An antibody Fv against an HTH cro/C1-type domain-containing protein

A methionine on a helix of this HTH cro/C1-type domain-containing protein offers a flexible, oily side chain, and the starting antibody surrounds it with heavy-chain phenylalanines and leucines.

Target: MKNRIRELREQKGLTQEQLGEMVGASRQAINAIETEKFEPSIWLAYDISQIFGCSIEEVFLFAESQKKSRADRSRGENRGNQANAI

Starting Fv: VH: EVQLVQSGAEVKKPGSSVKVSCKASGYTSKFAFNSWVRQAPGQGLEWMGEILTGLGITYYAQKFQGRVTITADESTSTAYMELSSLRSEDTAVYYCARYDFPSSGRGPYWGQGTLVTVSS VL: NFMLTQPHSVSESPGKTVTISCTRSSGSIGSGPVQWYQQRPGSAPTTVIYRNSDRPSGVPDRFSGSIDSSSNSASLTISGLKTEDEADYYCQSTDISNNAVVFGGGTKLTVL

Predicted starting complex, target first:
């Protein structure tokens, strides 16, 4: 999922570790979210957004991340993951 | 319940400095935005800057950059704002406001204000 | 930089409903949460709305907040007006690009 967390975090002068400490996430989790390798829970996304004084949609770019709705994401993506042996 | 108690009113001469304190009493979070906002007589609210307590990171309004210093002493739950090179237009009530993270259903909460008078 | 523009004053009768607007001059109103503060004469501000629409404990549910992307504005709505609601009201948001807090100019509410 495309997001502005790195930009906003660096503007605030926060390291990944410091942001993680504030929201109860590891540095590795913050890095994974920033690099689009992990989708945060809705509450983690909310907490991150509140630190920056932003709405969730201003931090997490749903329209740019997907050309499809949440319904479209549900259609195909979970079946691929269900087949993964690893 | 958390209260913010500020230091008492001050009368200052032009060119001097003032340091206002803001003590949080009661239950507080490790992380909070501690803001300073002033209000000149008959005027609106003007943000001066803030400190992110727990990490010690400060942010200043462009207008006050170079004149204001915001600090915190976490052992006493007290934030400070020092304004230097005072002028008559700095006469105002100075408020502290605190927004804990995570919030506990409170949102921002405010101190009682500190009147600073800069007399010529 | 952006400005938050509020009406200078509004008035309404006890028991009625008033809405105070807060219009953002540039960028989206939705880019940062909006707070609303009440300031009675001679008193410190108190928060009546935070995060666009949340009420702190002890604030009556007749206070409500909303945002509207089409007019690029926030609104504070006070229903069942009481004489004790007579105060100045300020909206506030965040200028992310400059790490700065922005206040509206304030609105004087008179309850006739």
């Amino acid at each position: 999922m495309k997001n502005r967390i790195r930009e906003l975090r660096e503007q605030k002068g926060l390291t990944q570790e410091q942001l993680g400490e504030m929201v109860g996430a590891s540095r590795q989790a913050i890095n994974a979210i920033e690099t689009e390798k992990f989708e945060p829970s809705i509450w983690l996304a909310y907490d991150i957004s509140q630190i920056f004084g932003c709405s969730i949609e201003e931090v997490f770019l749903f329209a740019e991340s997907q050309k499809k709705s949440r319904a479209d994401r549900s259609r195909g993506e979970n079946r691929g993951n269900q087949a993964n042996a690893i | 319940e958390v209260q913010l108690v500020q230091s008492g009113a001050e009368v200052k001469k032009p060119g001097s400095s003032v340091k206002v304190s803001c003590k949080a009493s009661g239950y507080t979070s490790k992380f909070a935005f501690n803001s300073w906002v002033r209000q000149a007589p008959g005027q609106g609210l003007e943000w001066m800057g803030e400190i992110l307590t727990g990490l010690g990171i400060t942010y200043y309004a462009q207008k006050f950059q170079g004149r204001v210093t915001i600090t915190a002493d976490e052992s006493t739950s007290t934030a400070y704002m020092e304004l230097s090179s005072l002028r008559s237009e700095d006469t105002a009530v100075y408020y502290c406001a605190r927004y804990d993270f995570p919030s506990s259903g409170r949102g921002p909460y405010w101190g009682q204000g500190t009147l600073v008078t800069v007399s010529s | 930089n952006f400005m938050l523009t509020q009406p200078h004053s509004v008035s309404e009768s006890p028991g009625k409903t008033v809405t105070i607007s807060c219009t953002r001059s540039s960028g989206s109103i939705g880019s940062g949460p909006v707070q609303w503060y009440q300031q009675r004469p001679g008193s410190a501000p108190t928060t009546v709305i935070y995060r666009n629409s949340d009420r702190p404990s002890g604030v009556p549910d007749r206070f409500s907040g909303s945002i509207d992307s089409s007019s690029n504005s926030a609104s504070l709505t006070i229903s069942g007006l009481k004489t004790e609601d007579e105060a100045d009201y300020y909206c506030q948001s965040t200028d992310i690009s400059n790490n700065a807090v922005v206040f509206g100019g304030g609105t004087k509410l008179t309850v006739l």

All structures and outcomes here come from computation, not from measurement. Antibody residues are marked HC (heavy chain) or LC (light chain) and numbered sequentially along each chain; unmarked residues are the target's. Each step mutates the best design so far and is compared with it, and only improvements are carried forward.

Step 1. What happens with HC Phe31Leu, HC Tyr59Trp and HC Tyr99Asn, one in each heavy-chain CDR?

Prediction: The variant underperforms badly in silico. Originally HC Phe31 rests against Glu21 and Met22, HC Tyr59 hydrogen-bonds to the Lys12 backbone, and HC Tyr99 grazes Gln50. The variant cannot be placed reliably, and no single mutation can be blamed.

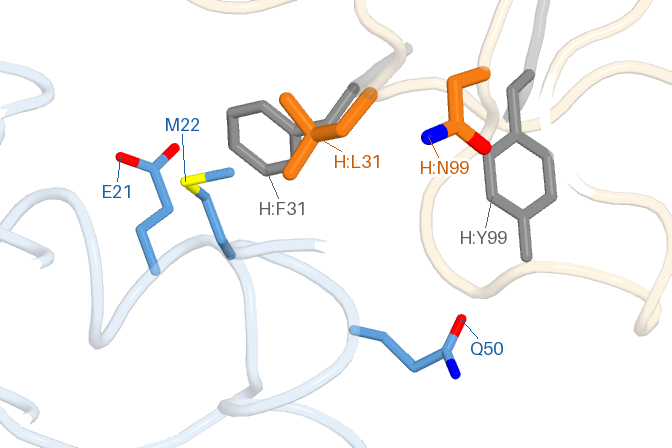
HC Phe31Leu and HC Tyr99Asn near Glu21, Met22 and Gln50, with old side chains gray, new ones orange and target residues blue. These views use one predicted model apiece and draw its polar contacts as dashes; some don't hold up in repeat predictions, and the text doesn't count them.

Step 2. How does HC Ile57Asp in CDR-H2 fare with LC Gly32Pro in CDR-L1 and LC Ile96Leu in CDR-L3?

Prediction: Together they are predicted to impair binding. In a different pose, HC Asp57 trades packing against Leu14 for a salt bridge to Lys12, LC Pro32 loses the glycine's faint contacts, and LC Leu96 meets Ser55 instead of Cys54. The new charge pair apparently cannot offset the other changes.

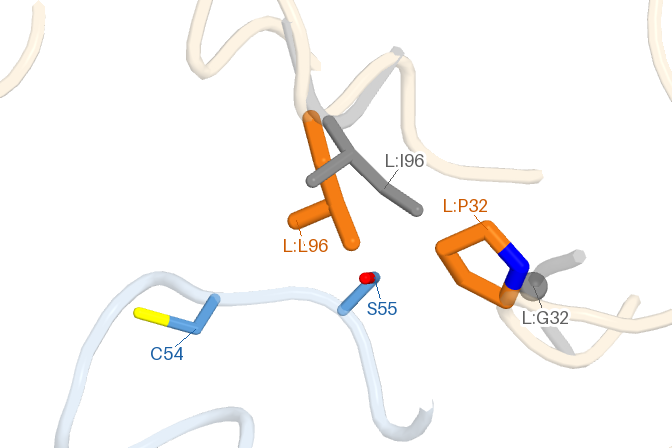
LC Ile96Leu and LC Gly32Pro near Cys54 and Ser55, with the old binder laid onto the new pose.

Step 3. What does HC Asn34Ile in CDR-H1 do?

Prediction: It leaves predicted binding about the same. Neither side chain keeps contact with the target, which probably explains the indifference.

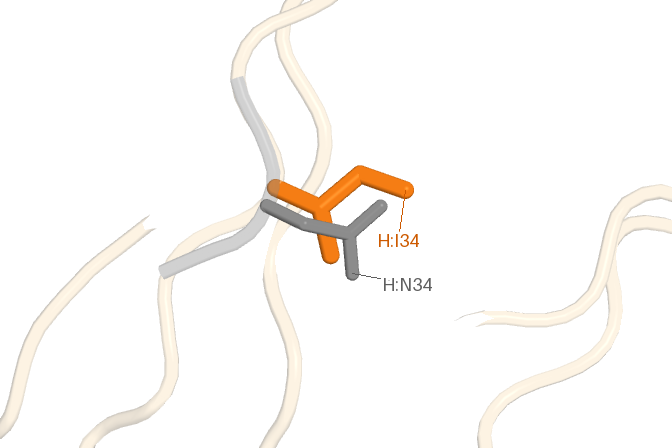
HC Asn34Ile, with no target residue close enough to draw.

Step 4. What about HC Tyr59Lys in CDR-H2, HC Phe101Met in CDR-H3 and LC Asn99Asp in CDR-L3?

Prediction: This set is predicted to impair binding severely. It replaces the tyrosine at Lys12, the asparagine bonded to the Gln11 backbone, and the HC Phe101 ring lying against Met22, Val23, Asp47 and Ile51. No dependable pose remains to show which loss matters most.

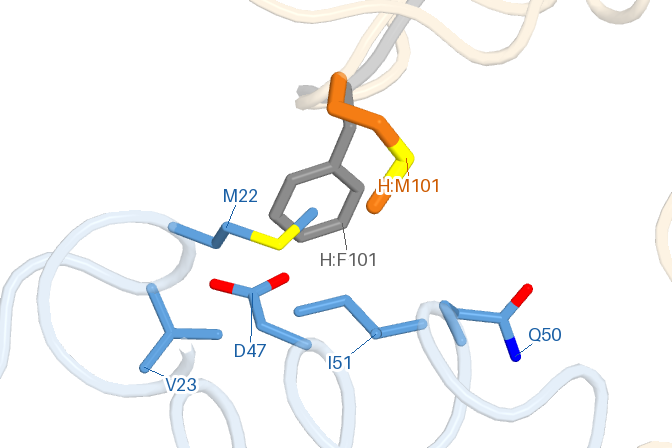
HC Phe101Met laid onto the earlier pose, near Met22, Val23, Asp47 and Ile51.

Step 5. What follows from HC Pro108Ile in CDR-H3, LC Gly32Asn in CDR-L1 and LC Val101Trp in CDR-L3?

Prediction: The variant outperforms the start in silico, and all three mutations are kept. LC Asn32 hydrogen-bonds to the Gly53 backbone, which the glycine only brushed. HC Ile108 grazes Ile86, and LC Trp101 makes no lasting contact. Nearby, LC Ser31 gains a hydrogen bond to Glu58, LC Thr94 meets Gly53 as LC Pro33 leaves it, and LC Ile96 moves from Cys54 to Leu8. The new amide plausibly helps, but its effect is not isolated.

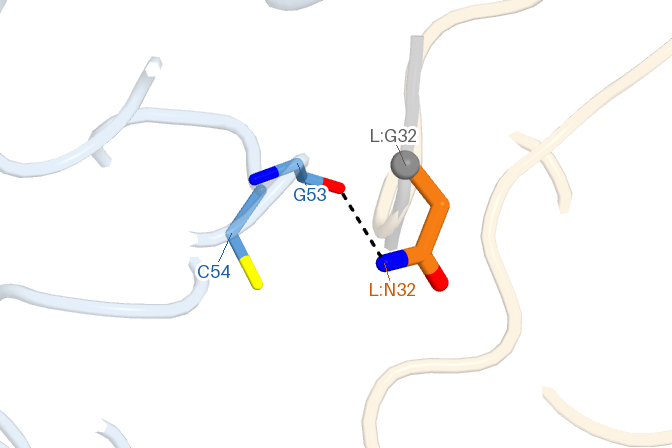
LC Gly32Asn near Gly53 and Cys54, with the old binder laid onto the new pose.

Step 6. How do HC Leu52Trp in CDR-H2, HC Ser103Gly in CDR-H3 and LC Ser31Pro in CDR-L1 combine?

Prediction: They are predicted to impair binding greatly. HC Trp52 reaches beyond Met22 to Lys12 and Ile51, but HC Phe101 loses Val23 and Asp47, perhaps through crowding. LC Pro31, lacking a backbone NH and a hydroxyl, gives up the serine's hydrogen bonds to Ser55 and Glu58. HC position 103 only skims Gln50 either way.

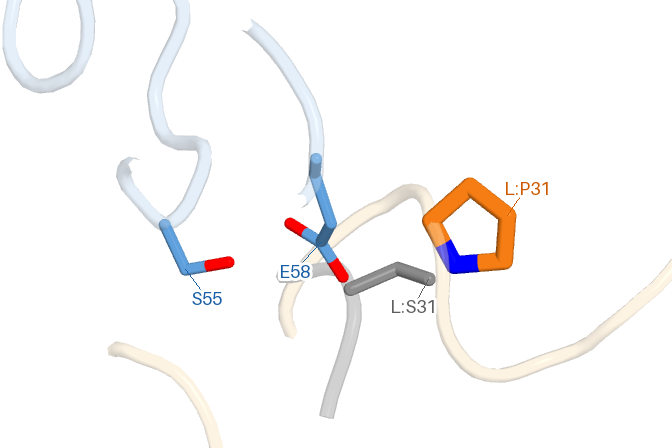
LC Ser31Pro beside Ser55 and Glu58.

Step 7. What if HC Phe33Tyr in CDR-H1 accompanies HC Leu52Tyr and LC Ser31Thr?

Prediction: This variant underperforms by a wide margin in silico. Beforehand, HC Phe33 lightly touches Lys12 and Ile51, HC Leu52 sits on Met22, and LC Ser31 bonds to Ser55 and Glu58. Each replacement adds bulk, but without a credible pose, crowding is only a guess.

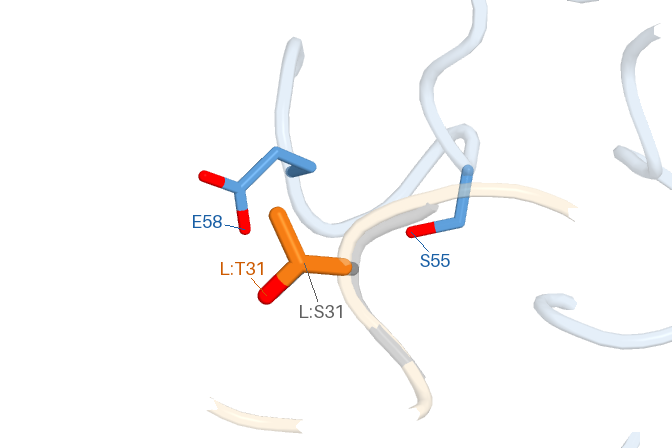
LC Ser31Thr laid onto the earlier pose, near Ser55 and Glu58.

Step 8. What is the effect of LC Gln35Phe at the end of CDR-L1?

Prediction: It is predicted to impair binding sharply. The glutamine merely brushes Ile86 and the phenylalanine holds no contact, yet the pose shifts, parting HC Phe101 from Met22, LC Thr94 from Gly53 and LC Ile96 from Phe52. This position may support the loops that do the touching.

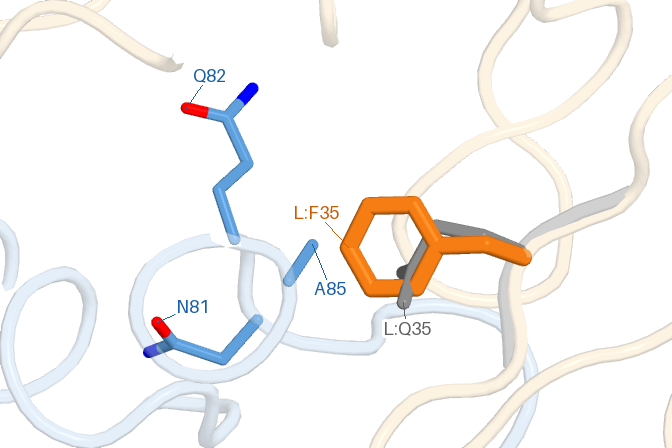
LC Gln35Phe near Asn81, Gln82 and Ala85, with the old binder laid onto the new pose.

Step 9. What comes of HC Glu50Asp in CDR-H2 with HC Phe101Thr and LC Gln35Val?

Prediction: In silico, the combination underperforms heavily and has no trustworthy pose. It shortens the acid that pairs with Lys12, removes the ring on the Met22 patch, and replaces the glutamine near Ile86. Any of these could contribute.

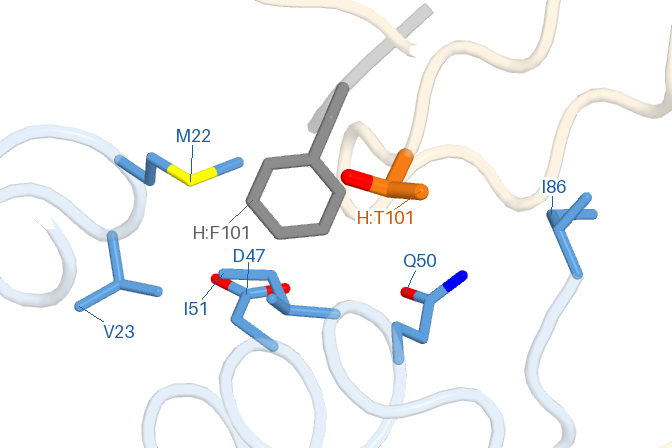
HC Phe101Thr laid onto the earlier pose, near Met22, Val23, Asp47 and Ile51.

Step 10. How does HC Phe101Asn fare alone?

Prediction: It is predicted to impair binding severely. Phenylalanine spans Met22, Val23, Asp47, Gln50 and Ile51, whereas the asparagine variant finds no reliable placement. A small polar amide is probably a poor cover for this largely hydrophobic patch.

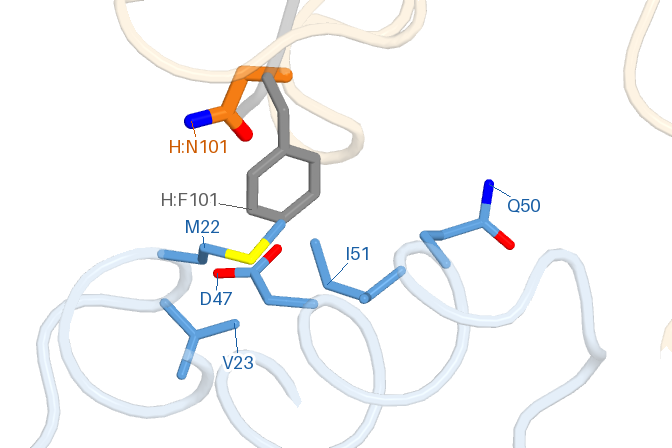
HC Phe101Asn with Met22, Val23, Asp47, Gln50 and Ile51.

Step 11. What does LC Asn32Tyr do in CDR-L1?

Prediction: The variant falls far short of the best design so far in silico. The amide that bonds to the Gly53 backbone is gone, and no convincing pose emerges. Tyrosine may be too large to fit so near the target's main chain.

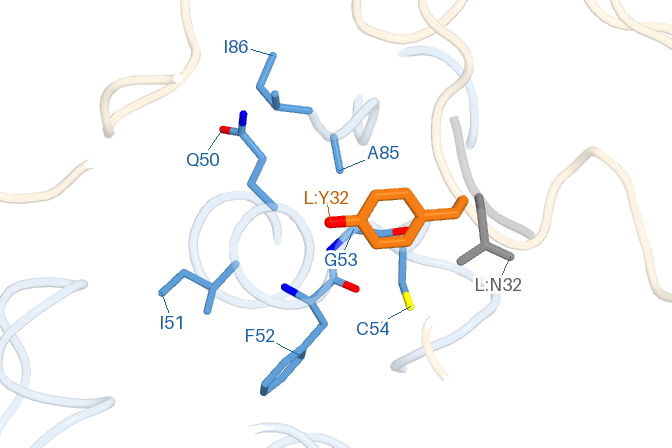
LC Asn32Tyr laid onto the earlier pose, near Phe52, Gly53 and Cys54.

Step 12. What about the neighbouring mutation, LC Pro33Asn?

Prediction: It is predicted to improve binding and is carried forward. Proline lies against Cys54, Asn84 and Ala85. Asparagine nestles against Gly53 and Cys54, hydrogen-bonds to Gln50, and makes a main-chain hydrogen bond with the Gly53 backbone. Its donors, which proline lacks, likely explain the gain. HC Phe33 also settles onto Lys12, while LC Gly30 and LC Ser31 lose their bonds to Ser55, and LC Ser31 its bond to Glu58, so those bonds seem dispensable here.

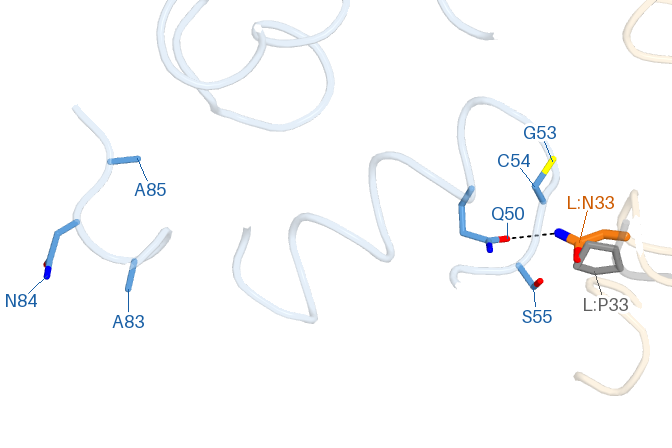
LC Pro33Asn near Gln50, Gly53, Cys54, Asn84 and Ala85.

Step 13. How does the design respond to HC Lys30Asn in CDR-H1?

Prediction: Modelled binding hardly changes, so lysine stays. Its salt bridge to Glu21 disappears with nothing in its place, suggesting that this charge pair contributes little.

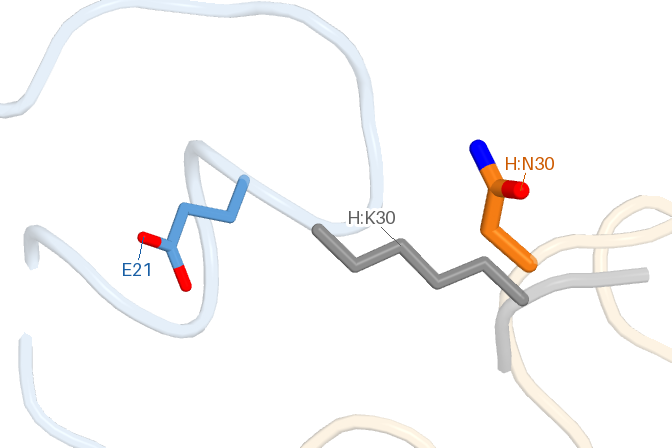
HC Lys30Asn beside Glu21.

Step 14. What happens with HC Phe101Tyr?

Prediction: The variant roughly matches the best design so far in silico and is not kept. Tyrosine still covers Met22 and Ile51, gives up Val23, and hydrogen-bonds to the Asp47 backbone. Set beside the asparagine result, this suggests that the aromatic ring is what counts.

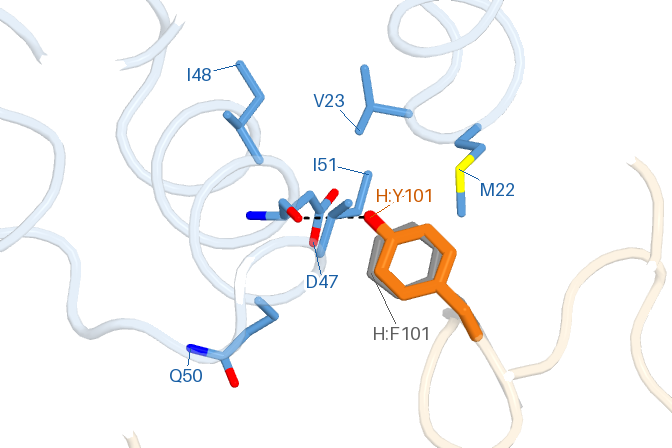
HC Phe101Tyr near Met22, Val23, Asp47 and Ile51.

Step 15. What does HC Leu55Lys bring to CDR-H2?

Prediction: It is predicted to impair binding. Leucine touches Gln18 and Met22; lysine keeps Gln18 but leaves Met22 for a salt bridge with Glu21. HC Phe101 also loses Met22, and HC Tyr99 replaces LC Asn33 in bonding to Gln50. Covering the methionine seems worth more than the added charge pair.

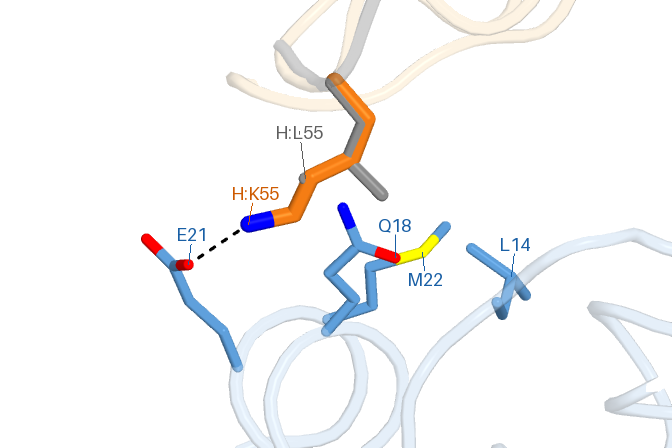
HC Leu55Lys with Leu14, Gln18, Glu21 and Met22.

Step 16. How do HC Leu55Tyr and HC Ile57Phe fare with the reversion LC Asn33Pro?

Prediction: The trio underperforms greatly in silico. HC Tyr55 adds Leu14 packing and hydrogen bonds to Glu21 and the Gln18 backbone, and HC Phe57 sits more closely on Gly13, Leu14 and Gln18. LC Pro33, however, forfeits the bonds to Gln50 and Gly53. Step 12 suggests that the reversion is costly, though the new rings may share the blame.

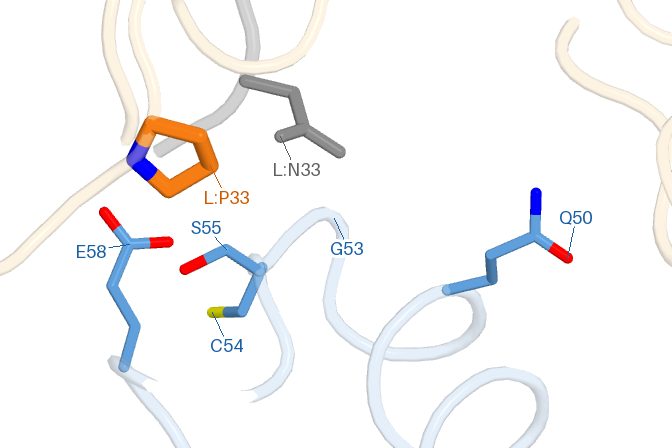
LC Asn33Pro near Gln50, Gly53 and Cys54.

Step 17. What results from HC Leu52Tyr, LC Asn33Ser and LC Asn99Tyr?

Prediction: These are predicted to impair binding drastically. They replace the leucine on Met22, the asparagine bonded to Gln50 and Gly53, and the asparagine bonded to Gln11. With the pose uncertain, the contacts cannot single out a cause.

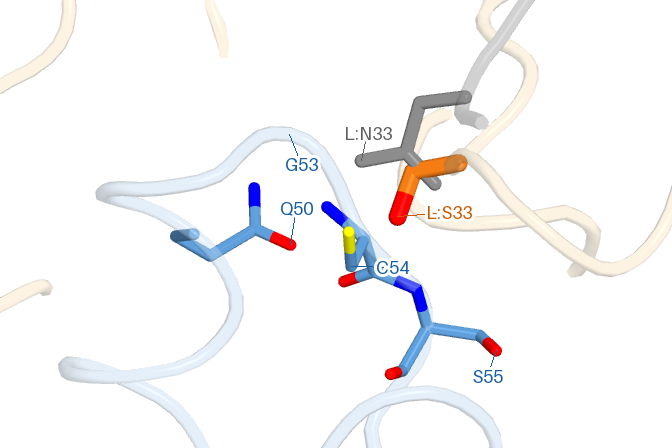
LC Asn33Ser with Gln50, Gly53, Cys54 and Ser55.

Step 18. What is the effect of HC Leu55Ile?

Prediction: Computed binding stays about level, so leucine remains. Isoleucine keeps Gln18 and Met22 and also reaches Leu14. Unlike lysine, it preserves nonpolar cover over the methionine, which may be why it is tolerated.

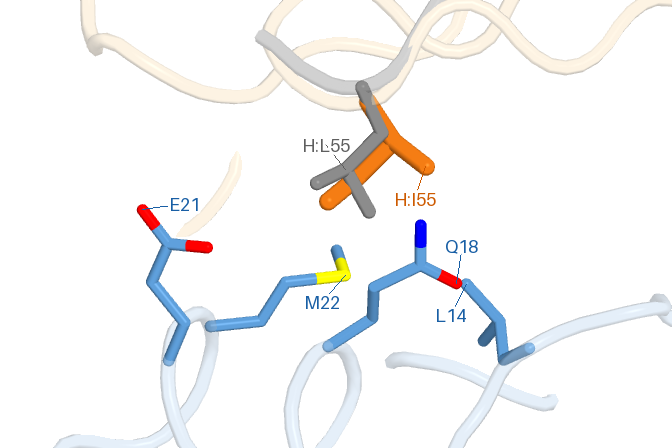
HC Leu55Ile with Leu14, Gln18, Glu21 and Met22.

The best design overall carries HC Pro108Ile, LC Gly32Asn and LC Val101Trp from step 5, and LC Pro33Asn from step 12. It far outperforms the start in silico, and its interface is confidently modelled.

Final Fv: VH: EVQLVQSGAEVKKPGSSVKVSCKASGYTSKFAFNSWVRQAPGQGLEWMGEILTGLGITYYAQKFQGRVTITADESTSTAYMELSSLRSEDTAVYYCARYDFPSSGRGIYWGQGTLVTVSS VL: NFMLTQPHSVSESPGKTVTISCTRSSGSIGSNNVQWYQQRPGSAPTTVIYRNSDRPSGVPDRFSGSIDSSSNSASLTISGLKTEDEADYYCQSTDISNNAWVFGGGTKLTVL

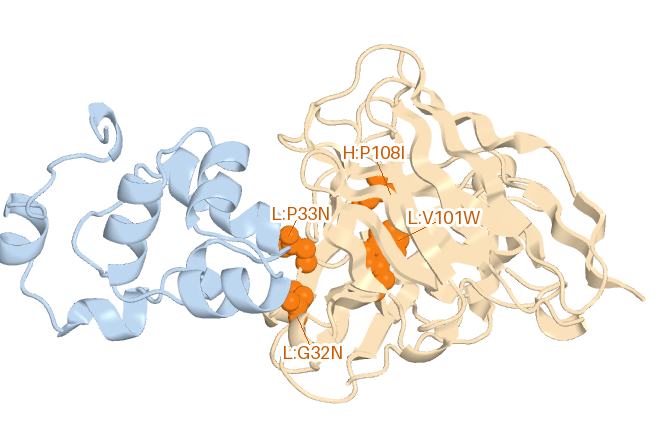
The final complex, with the target pale blue, the binder pale orange and side chains that differ from the start as orange spheres.

The predictions favor hydrophobic cover over Met22 and Ile51: phenylalanine or tyrosine at HC 101 and leucine or isoleucine at HC 55, alongside HC Phe31 and HC Leu52. At Gln50 and the Gly53 backbone, they favor compact hydrogen-bonding residues, with asparagine at LC 32 and LC 33. HC Tyr59 and LC Asn99 bond to the Lys12 and Gln11 backbones, though neither is tested alone.

The predictions disfavor a small polar residue at HC 101, lysine at HC 55, proline at LC 33, and bulky rings at LC 32 or LC 35. Rings at HC 52 are suspect, but appear only in combinations. Salt bridges to Glu21 seem to add little to predicted binding, too little to justify uncovering Met22.